Biochemist: A lone phenylalanine sits among the aliphatic and polar side chains of this mostly helical site. The target is a GntR C-terminal domain-containing protein from Eubacteriales, and its partner is a 68-residue minibinder that faces it with two helices.

Target: MIEPDIAALACANATAGQLAQLKVLCDEVEMLYTQGHDHIQKDVEFHSYIAKISGNMVVERLIPVINTSVVVFANITYRRLMNETIETHRAIVSCIEKRDAVGAKCAMNMHLTYNRQAIMELITEQKSKNKIKKNTSDV

Starting binder: SSGDDDEARKLFKKLEELVAKLIKLEKKFEEAEDDDDDDDEEKVELLIEIFELMEEIFELAEKLLKAQ

Structural biologist: The structures and binding outcomes here are all computed predictions, not measurements.

Biochemist: Then give me a verdict on the binder swaps F to Y at position 12, L to A at 47 and L to A at 65: tighter, looser or the same?

Structural biologist: Far looser, by prediction, so the starting design remains the current lead. Binder L47 rests against target I76, L122 and I123, L65 against I2 and V58, and F12 against R61 and L62. The variant cannot be placed reliably. Trimming two leucines probably costs hydrophobic contact, but no single swap can be blamed.

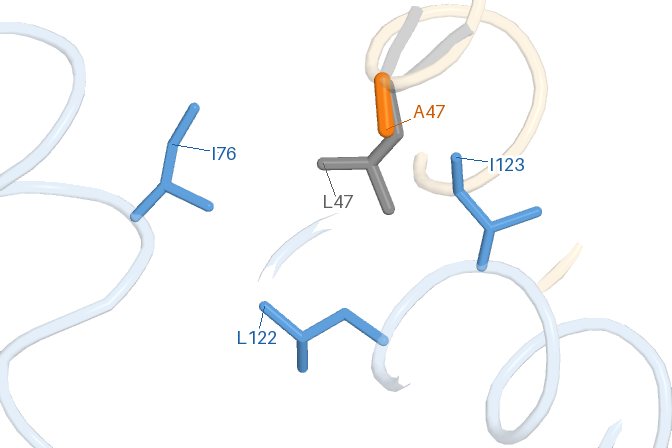
L to A at 47, overlaid on the earlier pose near target I76, L122 and I123, with the old side chain gray, the new orange and target residues blue. These views use one predicted model apiece and draw its polar contacts as dashes; the text follows the consensus of the predictions, so the two can differ.

Biochemist: Should I expect V to N at position 19 to boost binding?

Structural biologist: Yes, a boost is predicted, and this becomes the current lead. On the binder's first helix, asparagine keeps valine's contacts with target V65 and T68 and adds a hydrogen bond to T68. A small amide plausibly suits that threonine's hydroxyl.

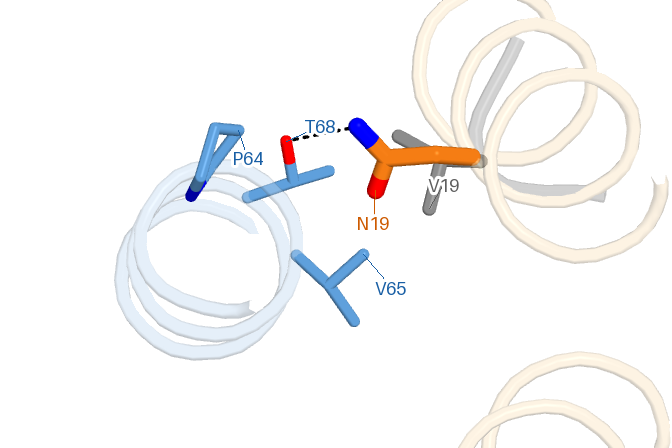
V to N at 19, with target P64, V65 and T68.

Biochemist: Does combining E to N at position 30, E to D at 55 and A to Y at 61 reduce binding?

Structural biologist: Yes, predicted binding falls steeply, and the variant is dropped. Binder position 30 loses its hydrogen bond to target N75, while D55 preserves the salt bridge to target R116. The tyrosine adds hydrogen bonds to the target backbone at V65 and I66. Its bulk may be awkward there, but the contacts don't explain so large a fall.

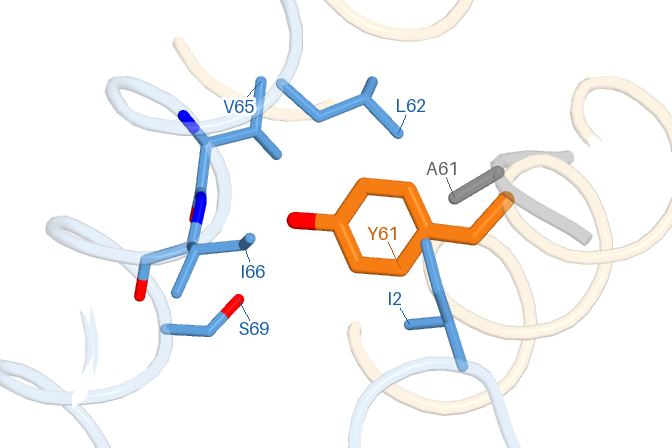
A to Y at 61, with target I2, L62, V65 and I66.

Biochemist: Comment on whether L to F at position 47 favours or disfavours binding.

Structural biologist: It strongly disfavours modelled binding, so leucine stays. On the binder's second helix, the ring still meets target L122 and I123 but loses I76, and distant contacts slip, including binder L65 with target I2. I infer that a flat ring fits this hydrophobic patch less well than branched leucine.

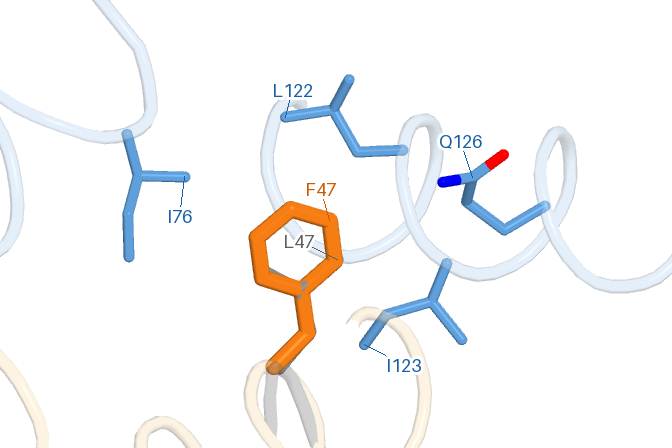
L to F at 47, with target I76, L122 and I123.

Biochemist: Tighter, looser or the same with I to K at position 23, L to F at 47 and I to Q at 48?

Structural biologist: Looser in the prediction, so none is kept. The lysine still touches target T68, but binder F47 holds only I123 of leucine's three partners. The glutamine merely grazes target I123 and K127, where isoleucine sits firmly against I123. Thinner hydrophobic packing is a plausible cause.

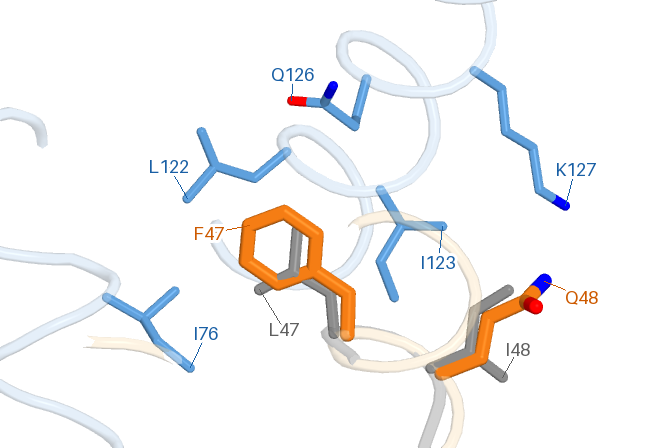
L to F at 47 and I to Q at 48, with target I76, L122, I123 and K127.

Biochemist: Should I expect a boost from F to Y at position 12, I to E at 48 and F to L at 51?

Structural biologist: Yes, a gain is predicted, and all three join the current lead. Binder E48 still lies against target I123 and adds a salt bridge to K127. The tyrosine keeps target R61 and L62, while the leucine keeps R116 and I119 but gives up M120. The charge pair is an attractive explanation, though this variant doesn't isolate it.

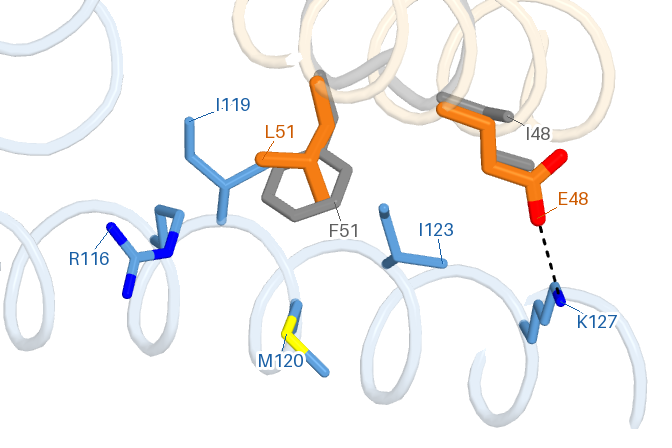
F to L at 51 and I to E at 48, with target R116, I119, M120, I123 and K127.

Biochemist: Does L to F at position 22 reduce binding?

Structural biologist: Yes, it reduces computed binding and is set aside. The ring adds target S69 to leucine's partners, T68 and V72, but binder M54 loses S69 and V72. The two binder side chains may be competing for one surface.

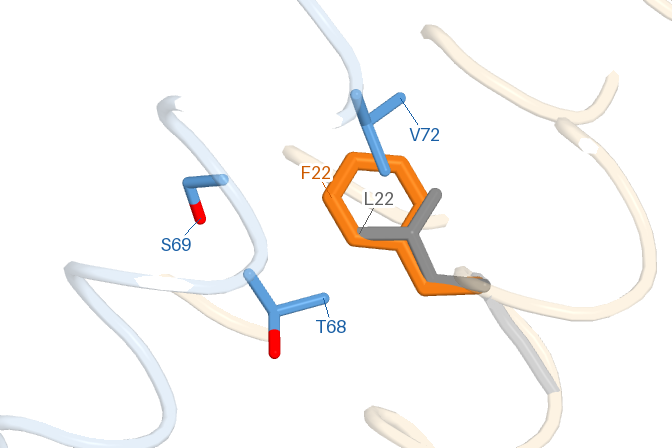
L to F at 22, with target T68, S69 and V72.

Biochemist: Do L to I at position 22, E to D at 55 and A to I at 61 favour or disfavour binding?

Structural biologist: Neither, as modelled, so the current lead stands. Binder I22 keeps target V72 but loses T68, and D55 still pairs with target R116. Position 61 exchanges target I2 for E3 and L62. Contacts seem to be redistributed without net benefit.

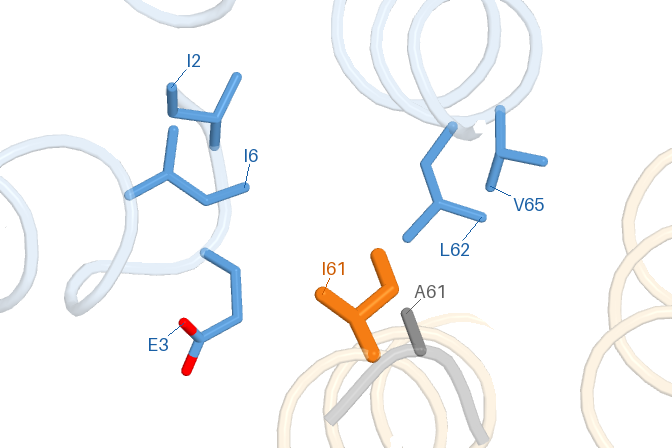
A to I at 61, with target I2, E3 and L62.

Biochemist: What is the verdict on V to A at position 44, M to H at 54 and F to Q at 58?

Structural biologist: Tighter, by prediction, making this the current lead. The histidine gives up target V72 but stays against F73, that lone phenylalanine, and hydrogen-bonds to S69. The glutamine leaves target S69 and F73, keeps M1 and bonds to the backbone of I2. The alanine retains only target K127.

Elsewhere, binder L51 reaches target F73 and N19 bonds to the backbone of target P64, while the bonds to target N75 disappear. Well-placed polar groups may outweigh the lost packing, but the credit belongs to the set.

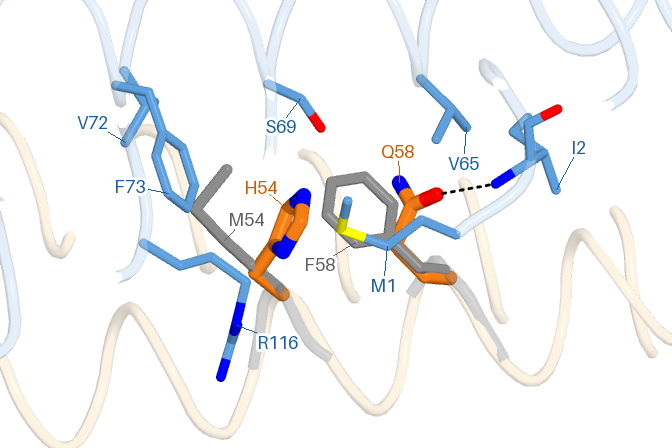
F to Q at 58 and M to H at 54, with target M1, I2, S69 and F73.

Biochemist: Is a boost likely from E to Q at position 30, A to Q at 44 and I to V at 50?

Structural biologist: No, expect essentially no change, and the current lead stays. Binder Q30 bonds to the backbone of target N75, Q44 adds target Q126 and a bond to N130, and V50 still meets target I76. The new hydrogen bonds may do little more than replace bonds to water.

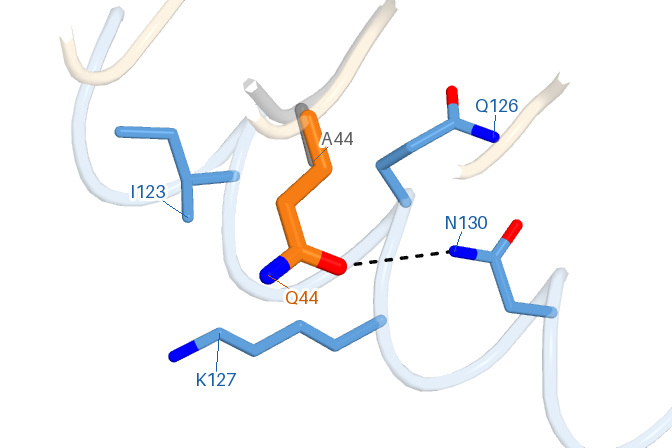
A to Q at 44, with target Q126, K127 and N130.

Biochemist: Do D to F at position 40, K to T at 43 and E to L at 62 reduce binding?

Structural biologist: No, predicted binding holds, though they aren't adopted. The phenylalanine spreads over target Q126, K129, N130 and K133 at the price of the K133 salt bridge. The threonine gains a hydrogen bond to target Q126, while the leucine forfeits one to the backbone of target M1. Gains and losses may cancel.

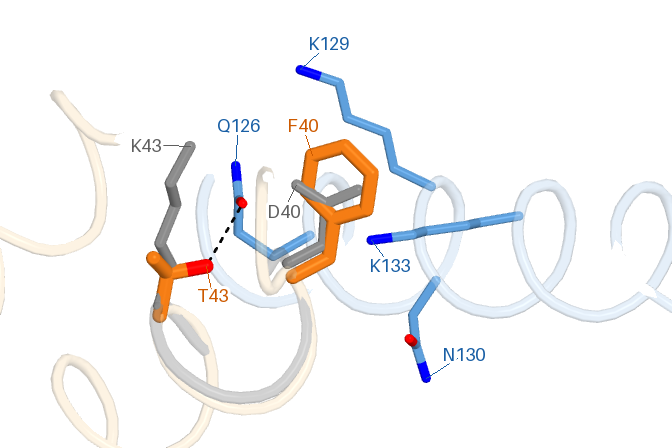
D to F at 40 and K to T at 43, with target Q126, K129, N130 and K133.

Biochemist: On the current lead, does L to F at position 22 favour or disfavour binding?

Structural biologist: It does neither in this prediction, and leucine remains. The ring again adds target S69. Binder H54 loses its bond to that serine but picks up target M1 and R116. That compensation may be why the swap is tolerated beside histidine yet costly beside methionine.

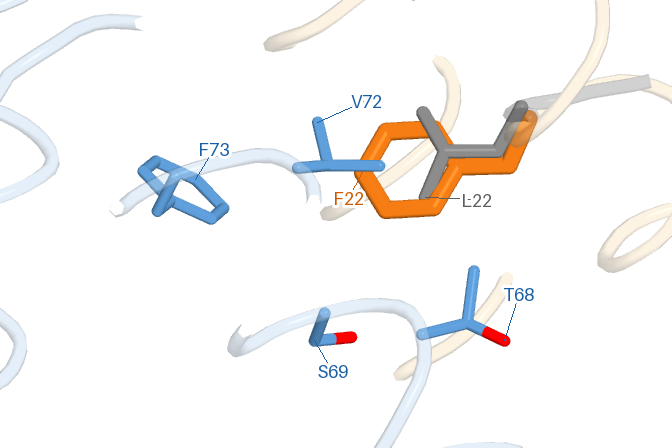
L to F at 22, with target T68, S69, V72 and F73.

Biochemist: Tighter, looser or the same for I to M at position 23?

Structural biologist: About the same, as computed, so isoleucine stays. The longer methionine keeps target T68 and reaches V71. Ordering its flexible chain may offset the extra contact.

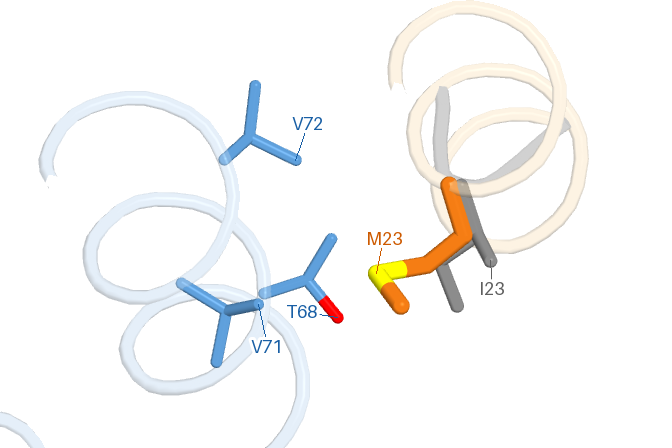
I to M at 23, with target T68, V71 and V72.

Biochemist: Should I expect L to N at position 22, E to D at 26 and H to V at 54 to boost binding?

Structural biologist: No, expect a decline, and the variant is discarded. The asparagine only brushes target T68 and V72, which leucine covers. The valine keeps target F73 but has no side-chain group to bond with S69. Binder D26 gains a hydrogen bond to target N75, apparently too little to compensate, though the swaps' effects can't be separated.

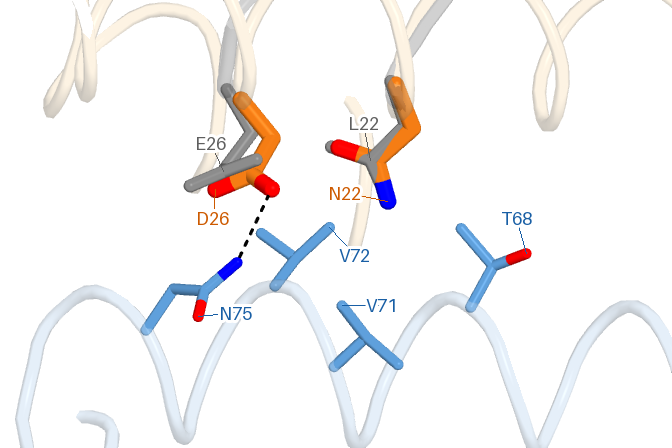
E to D at 26 and L to N at 22, with target T68, V72 and N75.

Biochemist: Is binding reduced by N to T at position 19, D to Y at 40 and L to Y at 51?

Structural biologist: No, modelled binding holds, and the current lead is unchanged. The threonine touches target V65 and T68 without asparagine's hydrogen bonds. Binder Y40 trades a salt bridge for broader contact between target Q126 and K133, and Y51 leaves target F73 for R116 and M120, keeping I119. Added aromatic surface may balance the polar losses.

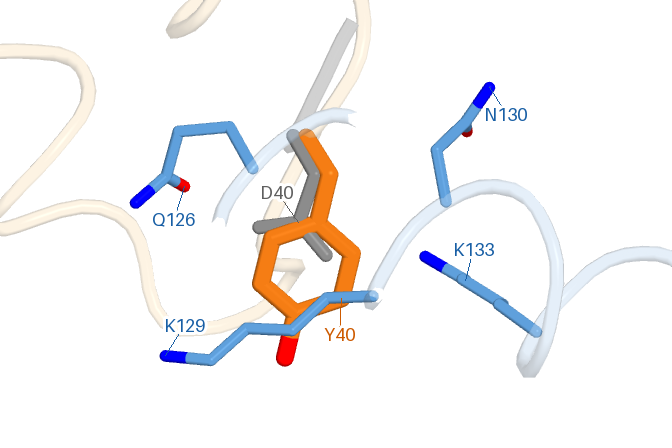
D to Y at 40, with target Q126, K129, N130 and K133.

Biochemist: Comment on whether F to R at position 29 favours binding or disfavours it.

Structural biologist: It is predicted to do neither and isn't carried forward. Arginine leans on target I76 as phenylalanine does, presumably through its aliphatic stem, so a ring seems unnecessary here.

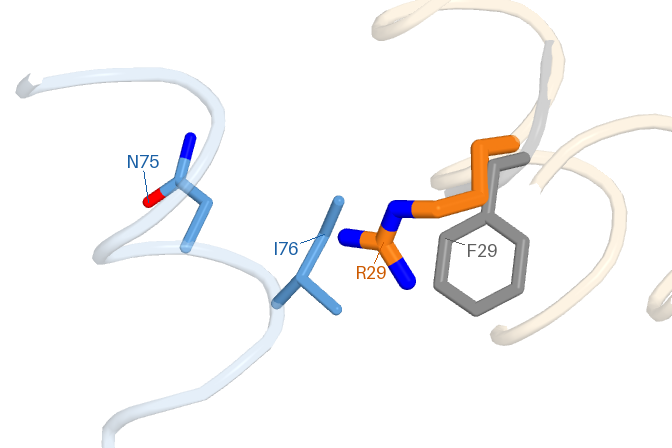
F to R at 29, with target N75 and I76.

Biochemist: Your verdict on D to Q at position 40, A to E at 44 and E to G at 48?

Structural biologist: Much the same predicted binding, so the current lead stands. The glutamine replaces the salt bridge to target K133 with a hydrogen bond, and binder E44 adds target Q126 and a bond to N130. The glycine loses the bridge to target K127 and most contact with I123. That bridge therefore looks dispensable, at least alongside these swaps.

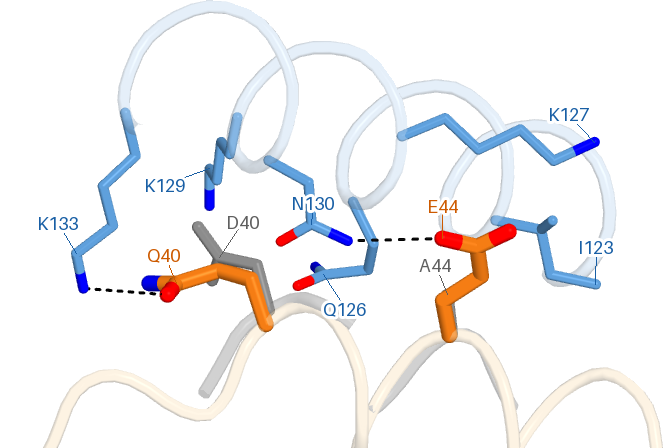
D to Q at 40 and A to E at 44, with target Q126, K127, N130 and K133.

Biochemist: Would you expect L to I at position 65 to boost binding?

Structural biologist: No, I expect no real change, and leucine is retained. Isoleucine keeps target I2 and exchanges V58 for V59 and L62. This hydrophobic patch appears to accept either branching pattern.

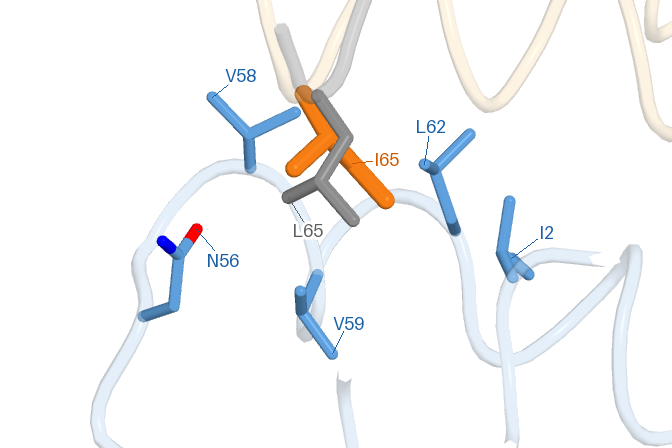
L to I at 65, with target I2, V58, V59 and L62.

Biochemist: Do E to G at position 26, E to D at 55 and E to K at 62 reduce binding?

Structural biologist: No, computed binding holds, and none is taken up. The glycine loses target N75 and scarcely reaches V72. The lysine keeps target I2 but loses M1, while the aspartate forms a salt bridge with target R116, which glutamate only skims. That may offset the losses.

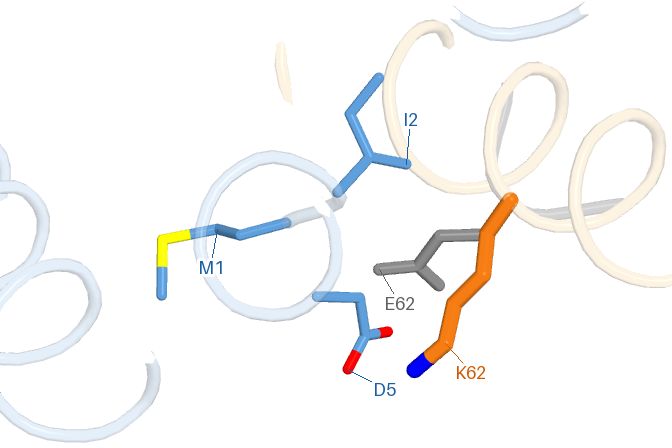
E to K at 62, with target M1, I2 and D5.

Biochemist: Which design comes out best overall?

Structural biologist: The current lead, which carries F to Y at position 12, V to N at 19, V to A at 44, I to E at 48, F to L at 51, M to H at 54 and F to Q at 58. Its predicted binding is far better than the starting design's, and its interface is modelled with confidence.

Final binder: SSGDDDEARKLYKKLEELNAKLIKLEKKFEEAEDDDDDDDEEKAELLEEILELHEEIQELAEKLLKAQ

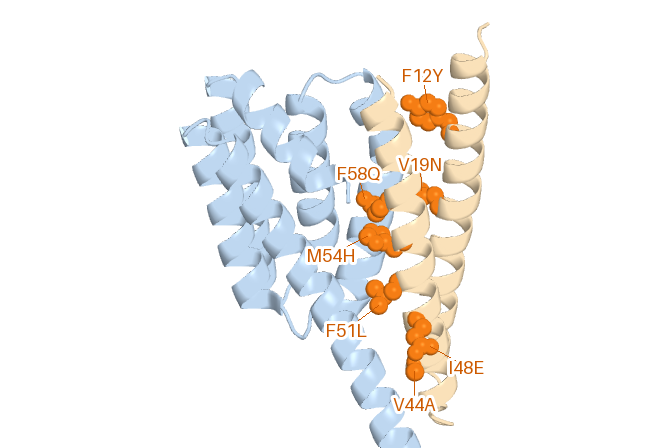
The whole final complex, with the target pale blue, the binder pale orange and side chains that differ from the start as orange spheres.

Biochemist: So what does this target want from a binder?

Structural biologist: The predictions favour aliphatic packing with a few well-placed polar groups. Binder position 47 has the clearest preference, for leucine against target I76, I119, L122 and I123. Hydrophobic side chains also suit position 22 on target T68 and V72, position 51 near target F73 and I119, and position 65 beside target I2.

Among the binder's polar residues, asparagine at 19, bonding to target T68, is the only gain traced to a single swap. Histidine at 54 and glutamine at 58, bonding to target S69 and the I2 backbone, are favoured together with alanine at 44. Glutamate at 48, facing target K127, is favoured together with tyrosine at 12 and leucine at 51, though its salt bridge looks replaceable. Binder positions 23, 29, 40, 44 and 62 accept alternatives without predicted gain.

The predictions argue most clearly against phenylalanine at 47. Since the other losses mostly come from combined swaps, they warn more tentatively against alanine at 47 and 65, tyrosine at 61, and asparagine at 22 with valine at 54. Phenylalanine at 22 depends on its surroundings, and extra contacts alone are no assurance of tighter predicted binding.